The binder covers a mostly helical surface on a wheat pentatricopeptide repeat-containing protein, where hydrophobic side chains lie among small polar residues and aspartates.

Target sequence: MGVQPNTVVYHSLVQGLCTHGDLAKAKELVSEMMNKGIARPNIAFFSSIMGSLCNEGRVMEAHHIFDLVTDIGEKPDIIMFTMLIDGYCLVGKMDKACGVLDAMVSAGIEPNVVTYNLCF

The starting design is a 68-residue minibinder: SEELKRRYERFIEQSKQRVEDTKKKIAEASGSKRLESLNVYLDYLQKRLKHFQENPEAFEEMVERQAQ

The two are predicted to dock like this:
């Protein structure tokens, strides 16, 4: 009975690297998983980490995870954009919140009334 | 202050509304990816609401950070 590489171990390592802010190593590990044919973490995995960071006020670190998602070839969804905009608004970084909103529009994801209300 | 109390009450009420709106979207949703994303968002909102309900001082500290 062949045993596949332990996906759970790799996912735990990626989560730890992301949580501690070592995104360069996290990217390298995701690339290694892809080369070995190991199922890499999905959008929801990264979104969950972002939500935890935003709830701790660590919005810039959550933004770096958002960038990692795009760097590995995934497309952020409306929830990822909304959490980041909300996070920046809560810590008073309105310039950055507007920048994320612009990126959301540029990605073809239309903001709704809730998204606009986060900034006021 | 009285202004800070009003801001806190509005923040809590808006947070509760966003939780309820998200629960409605989950009840109406179909498809595993949409449900997965909405559940991540709901968890984020519920933890944030709980944190600020249990720690009003955290709200005051957040407002002070915004003022700097």
């Amino acid at each position: 009975m062949g045993v596949q590489p332990n996906t759970v171990v790799y996912h735990s390592l990626v989560q730890g690297l992301c949580t501690h802010g070592d995104l360069a190593k996290a990217k390298e590990l995701v690339s290694e998983m892809m080369n070995k044919g190991i199922a890499r973490p999905n959008i929801a995995f990264f979104s969950s980490i972002m939500g935890s960071l935003c709830n701790e006020g660590r919005v810039m670190e959550a933004h770096h995870i958002f960038d990692l998602v795009t760097d590995i070839g995934e497309k952020p969804d409306i929830i990822m954009f909304t959490m980041l905009i909300d996070g920046y608004c809560l810590v008073g970084k309105m310039d950055k919140a507007c920048g994320v909103l612009d990126a959301m529009v540029s990605a073809g994801i239309e903001p709704n009334v809730v998204t606009y209300n986060l900034c006021f | 202050s009285e202004e800070l109390k009003r801001r806190y009450e509005r923040f809590i009420e808006q947070s509760k509304q966003r939780v309820e709106d998200t629960k409605k979207k989950i009840a109406e949703a179909s498809g595993s990816k949409r449900l997965e994303s909405l559940n991540v968002y709901l968890d984020y909102l519920q933890k944030r609401l709980k944190h600020f309900q249990e720690n009003p001082e955290a709200f005051e500290e957040m407002v002070e950070r915004q003022a700097q």

Its second helix lies across the target, flanked by contacts from the first and third. Each candidate is built on the current lead, the best design so far, and compared with it. All structures and all gains or losses in binding are computed, not measured. Changes always refer to binder residues.

## G31D and S37Q

Are G31D and S37Q likely to harm binding? No, they are predicted to help, and this candidate becomes the current lead.

The binder's S37 hydrogen-bonds to target D77. The longer glutamine keeps that bond, adds one to target S47 and rests against I43, A44 and D77. The pose shifts, and binder Q66 loses its hold on target L90. Position 31, in a loop, makes no steady contact either way. Glutamine's reach is a plausible explanation, though neither change is tested alone.

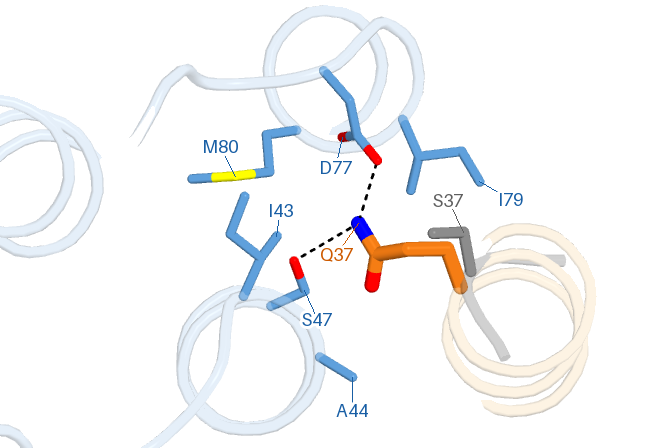
S37Q beside target I43, A44, S47, D77, I79 and M80, with the old side chain gray, the new one orange and target residues blue. In every panel, a dashed line is a polar contact in that particular model; the discussion ignores those that don't recur across predictions.

## R7Q and F11E

What is the predicted effect of R7Q and F11E on binding? Negative, and strongly so.

The candidate has no reliable bound pose. In the first helix, R7 has no steady target contact and F11 only grazes target L90, so lost contacts explain little. Replacing an aromatic ring with a charge may disturb the binder's own packing.

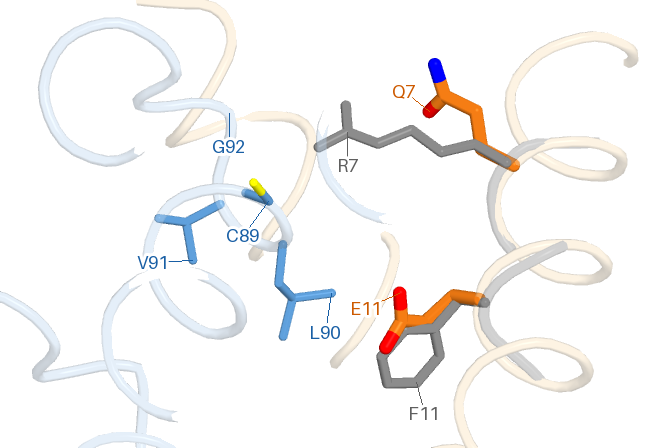
R7Q and F11E overlaid on the earlier pose, near target C89, L90, V91 and G92.

## R34E and Q46E

Would R34E and Q46E be a gain or a loss for binding? A predicted gain, and both carry forward.

Neither second-helix position touches the target steadily, before or after. Elsewhere, binder Q37 gains a hydrogen bond to the backbone of target A44. The added negative charge may act indirectly, but the contacts do not show how.

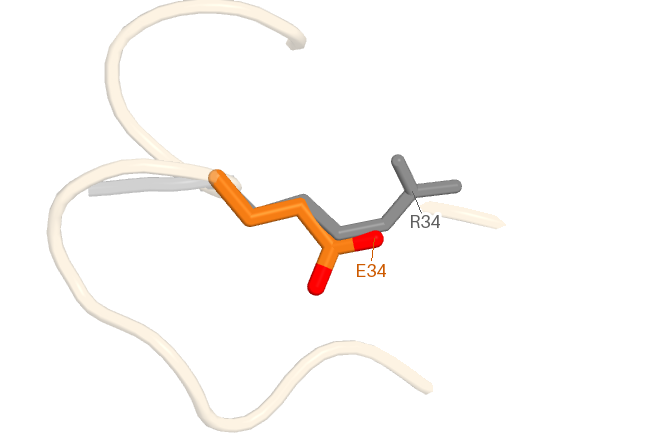
R34E, with no target residue close enough to draw.

## E36K and R65E

Is the binder worse than the current lead after E36K and R65E? Yes, it is predicted to bind far worse.

E36 hydrogen-bonds to target N42 and lies against A44, while R65, in the third helix, brushes target L90 and V91. With both charges reversed, no convincing pose emerges. Lysine cannot accept a hydrogen bond as glutamate does, which may matter at N42, but either change could be responsible.

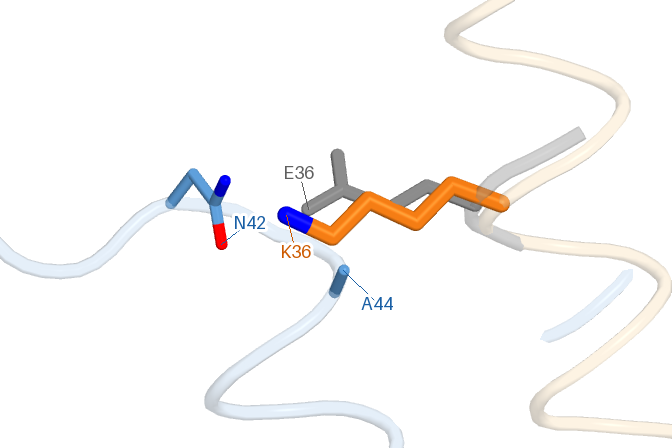
E36K beside target N42 and A44.

## Y44L and R48M

What should Y44L and R48M do to target engagement? Probably weaken it greatly.

Binder Y44 lies against target G51, N55, M83 and D86, hydrogen-bonding to D86 and, through a backbone contact, to N55. Binder R48 forms a salt bridge with D86 and leans on L90. Leucine and methionine keep hydrophobic bulk but offer the aspartate no polar partner, which may be why the placement becomes uncertain.

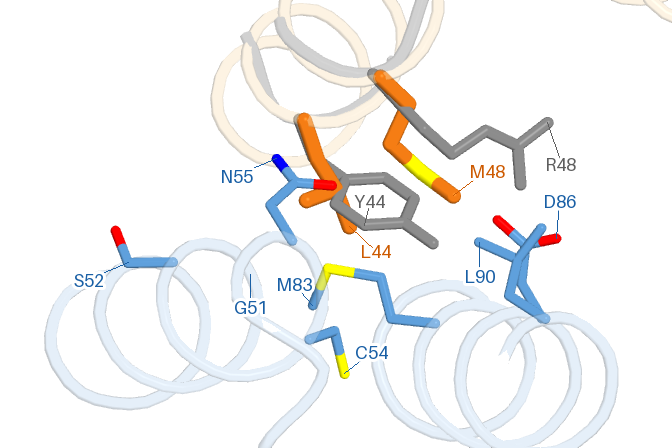
Y44L and R48M overlaid on the earlier pose, with target G51, S52, C54, N55, M83, D86 and L90.

## V40E and Y44N

Are V40E and Y44N likely to be harmful? Yes, the predicted loss is large.

V40 fits against target A44, S47 and S48, where a longer, charged glutamate would probably be hard to bury. Asparagine at 44 can hydrogen-bond but lacks tyrosine's reach and broad ring. The candidate finds no dependable pose, and the two effects cannot be separated.

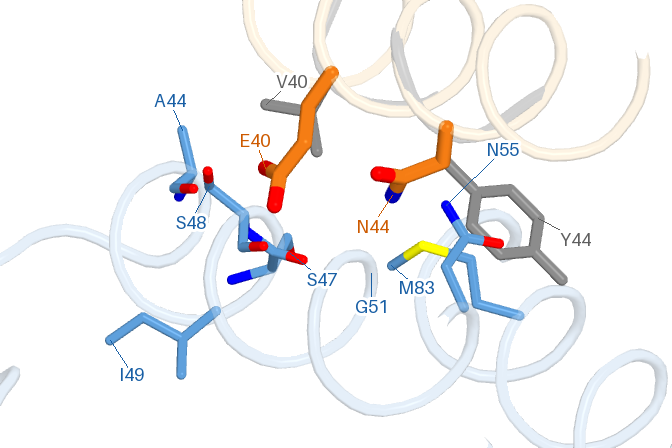
Y44N and V40E overlaid on the earlier pose, with target A44, S47, S48, I49, G51, N55 and M83.

## F52W and Q66I

How are F52W and Q66I expected to affect binding? Negatively, by a wide margin.

Tryptophan at 52 still meets target L90, as phenylalanine does. Q66 hydrogen-bonds to the backbone of target C89 and touches M94, whereas isoleucine, with no polar group, only rests on G92. Binder Q37 also loses its bond to target A44 and its packing against D77. The missing hydrogen bonds or the larger ring could account for the decline.

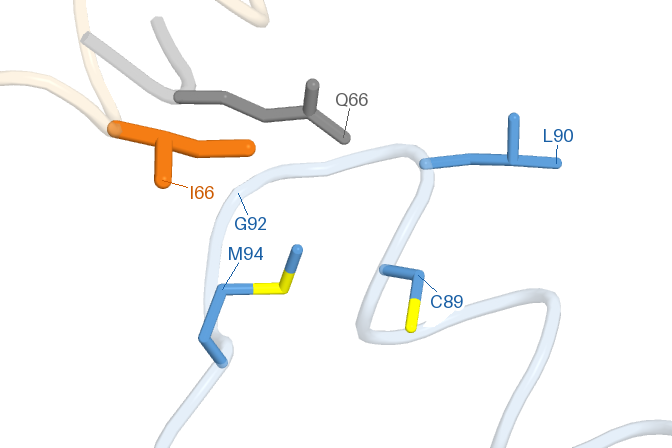
Q66I among target C89, L90, G92 and M94.

## K33E and N55H

Would the binder gain or lose from K33E and N55H? It is predicted to gain greatly, making this the current lead.

Neither binder position, 33 in the second helix or 55 in a loop, contacts the target steadily before or after. Binder Q37 trades its contact with target I43 and its bond to A44 for packing on I79. Binder R65 settles against target V91, while R48 leaves L90. These modest rearrangements do not explain so large a gain.

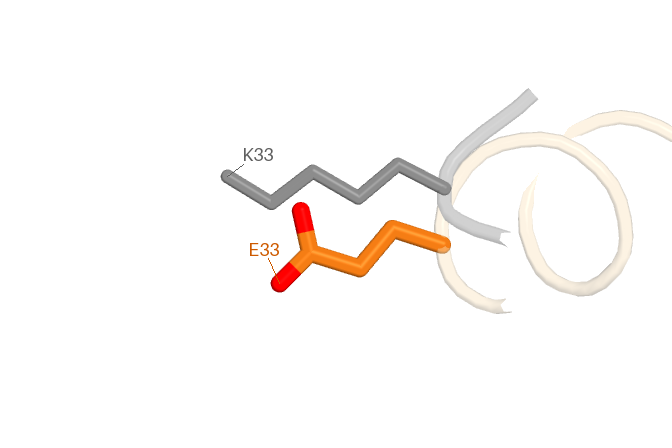
K33E, with no target residue near enough to show.

## E36H and Y44A

Do E36H and Y44A make a worse binder than the current lead? Yes, much worse in the prediction.

Alanine removes the ring that covers target G51 and M83, along with the hydroxyl that can bond to D86. Histidine replaces the glutamate that bonds to target N42. No trustworthy pose remains. This is another loss involving binder Y44, again alongside a second change.

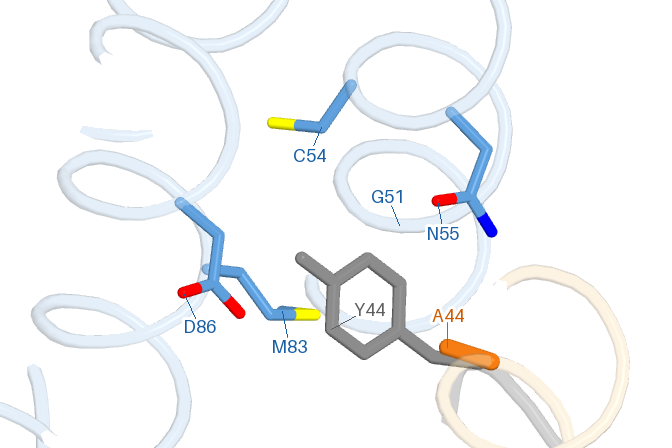
Y44A overlaid on the earlier pose, with target G51, C54, N55, M83 and D86.

## R18Y and F52H

What consequence do R18Y and F52H have for target engagement? Probably little or none, so the current lead stays.

R18, in the first helix, forms a salt bridge with target D86 and touches V114. Tyrosine gives up the bridge but lies against both V114 and L118. Histidine at 52 keeps the contact with target L90. Binder F11 and R48 also pack against L90 and R65 bonds to the V91 backbone, while Q37 leaves I79. The new contacts may offset the lost charge pair.

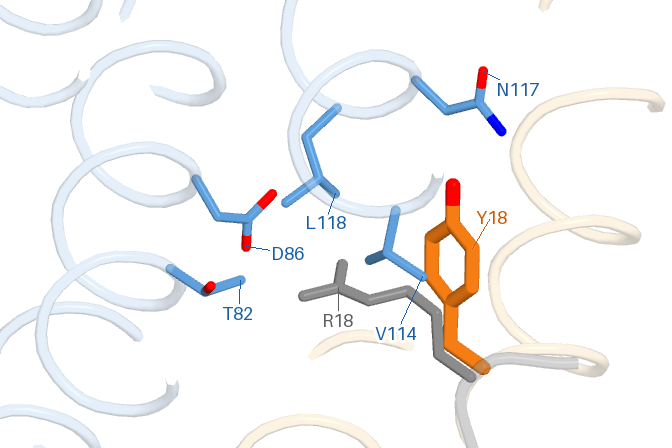
R18Y near target T82, D86, V114, N117 and L118.

## Y41F and R65F

Are Y41F and R65F likely to hurt binding? Yes, they are predicted to hurt it badly.

Y41 lies on target I79 and M83, while phenylalanine, lacking the hydroxyl, meets I79 and T82. R65 bonds to the backbone of target L90 and packs against V91, but F65 only skims V91 and G92. Extra packing by binder Q37 and Y44 does not compensate. The lost backbone bond and M83 contact are both plausible causes.

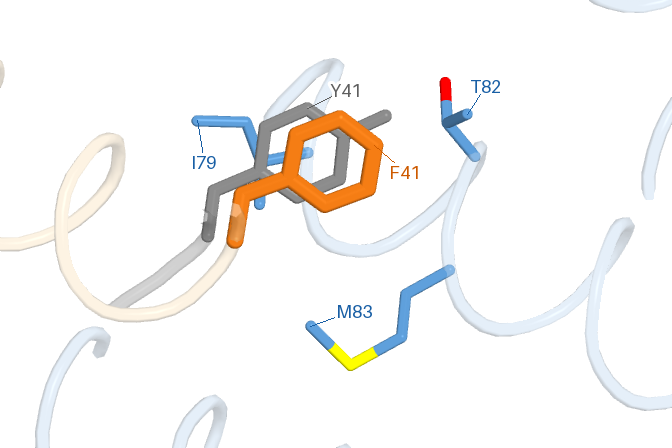
Y41F beside target I79, T82 and M83.

## L38P and F52D

What verdict describes the expected effect of L38P and F52D on binding? Negative, and markedly so.

Leucine and proline at 38 both just brush target I79, but proline tends to disrupt a helix, here the main binding one. Aspartate at 52 loses the contact with target L90 that every ring tried there retains. Binder R48 regains L90, while Q37 slips off I79.

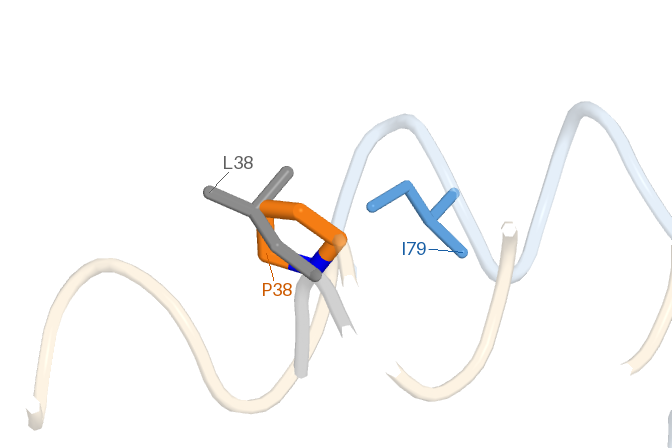
L38P next to target I79.

## Y41D and R48Y

Are Y41D and R48Y a gain or a loss for binding? A large predicted loss.

Aspartate puts a short, charged side chain where a ring covers hydrophobic target I79 and M83. R48 now only grazes target N55, D86 and L118, so position 41 seems the likelier cause, though tyrosine at 48 could also crowd the interface. The pose is too uncertain to tell.

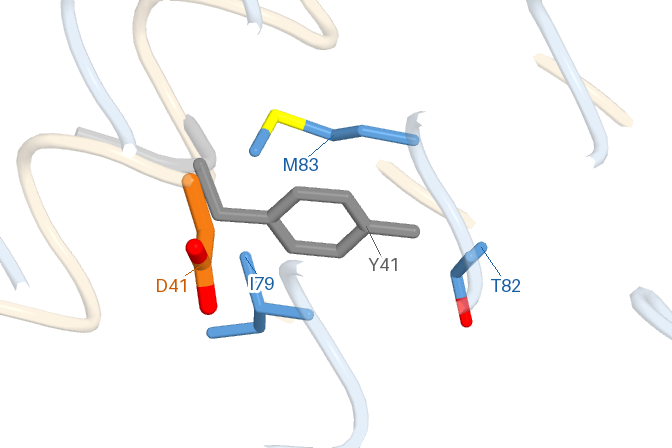
Y41D overlaid on the earlier pose, with target I79, T82 and M83.

## R18G and R48P

Does the binder fall behind the current lead with R18G and R48P? Yes, its predicted binding is far weaker.

Glycine loses the salt bridge to target D86 and scarcely reaches V114, while proline only grazes target N55. Both residues tend to destabilize helices. New contacts form with target N117 and L118, but binder Y41 loses M83, Y44 loses its backbone bond to N55, and Q37 no longer packs against D77.

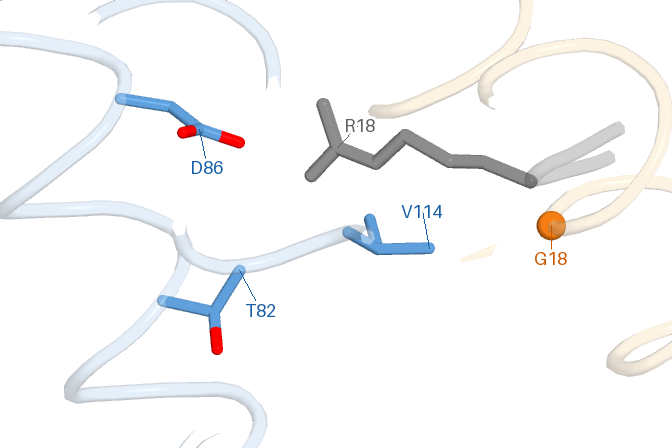
R18G near target T82, D86 and V114.

## Y41W and Q66N

How would Y41W and Q66N alter target engagement? It would probably become much weaker.

No well-defined pose is found. Tryptophan may be too bulky for tyrosine's place on target I79 and M83. Asparagine keeps glutamine's amide but is shorter, and may not reach the backbone of target C89.

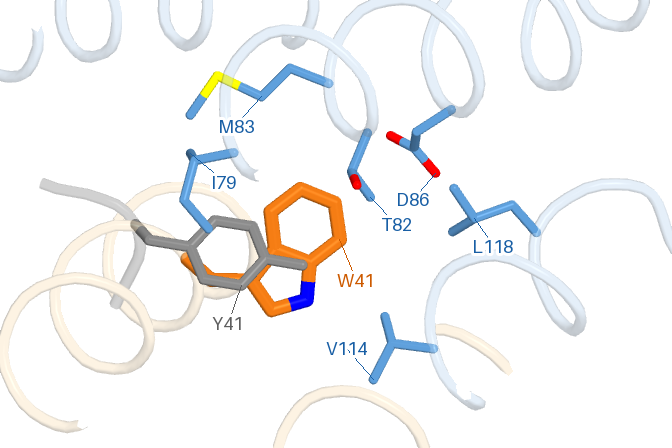
Y41W among target I79, T82, M83, D86, V114 and L118.

## R18K and R48Q

Are R18K and R48Q likely to damage binding? Yes, they are predicted to weaken it.

Lysine keeps the positive charge and the contact with target V114, yet forms no salt bridge with D86. Unlike tyrosine, it adds no packing on L118. Glutamine at 48 only brushes target N55 and L90, and binder Q37 loses I79. Charge alone apparently does not reproduce arginine's contact.

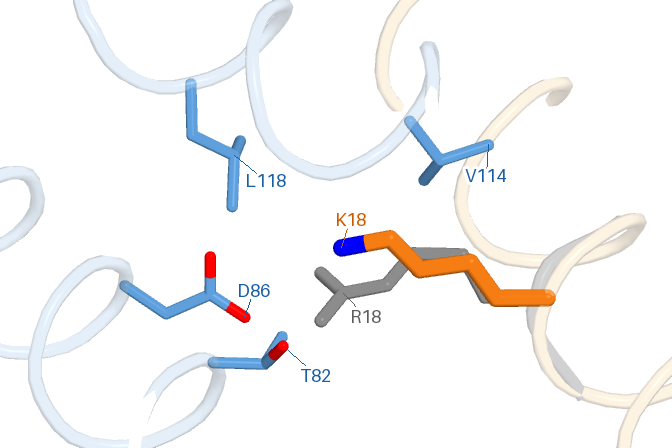
R18K near target T82, D86, V114 and L118.

## What this target wants

The best design carries G31D, K33E, R34E, S37Q, Q46E and N55H, and is predicted to bind far better than the start, with a confidently modelled interface.

Its sequence: SEELKRRYERFIEQSKQRVEDTKKKIAEASDSEELEQLNVYLDYLEKRLKHFQEHPEAFEEMVERQAQ

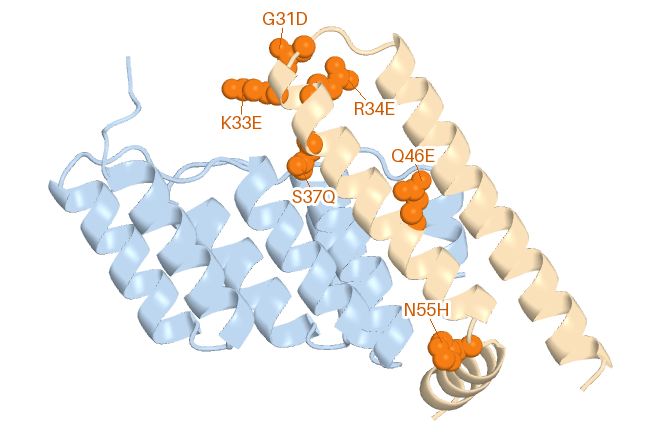
The final complex, with the target pale blue, the binder pale orange and side chains that differ from the start as orange spheres.

The predictions favor a second helix with E36 bonding to target N42, Q37 reaching S47 and D77, and compact V40 against A44, S47 and S48. They favor tyrosine at binder 41, over target I79 and M83, and at 44, spanning G51, N55, M83 and D86.

Around this core, they favor R18 paired with target D86, although tyrosine there holds level when accompanied by F52H. A ring at binder 52 and M62 cover target L90, while the long polar side chains of R65 and Q66 bond to the backbone of L90 and C89. Acidic residues at binder 31, 33, 34 and 46 and histidine at 55 accompany gains without steady target contact.

The predictions disfavor replacing either core tyrosine, reversing the charges at 36 and 65, placing acids at 11, 40, 41 or 52, and putting proline or glycine into the binding helices. Because the changes came in pairs, each single-position preference remains an inference.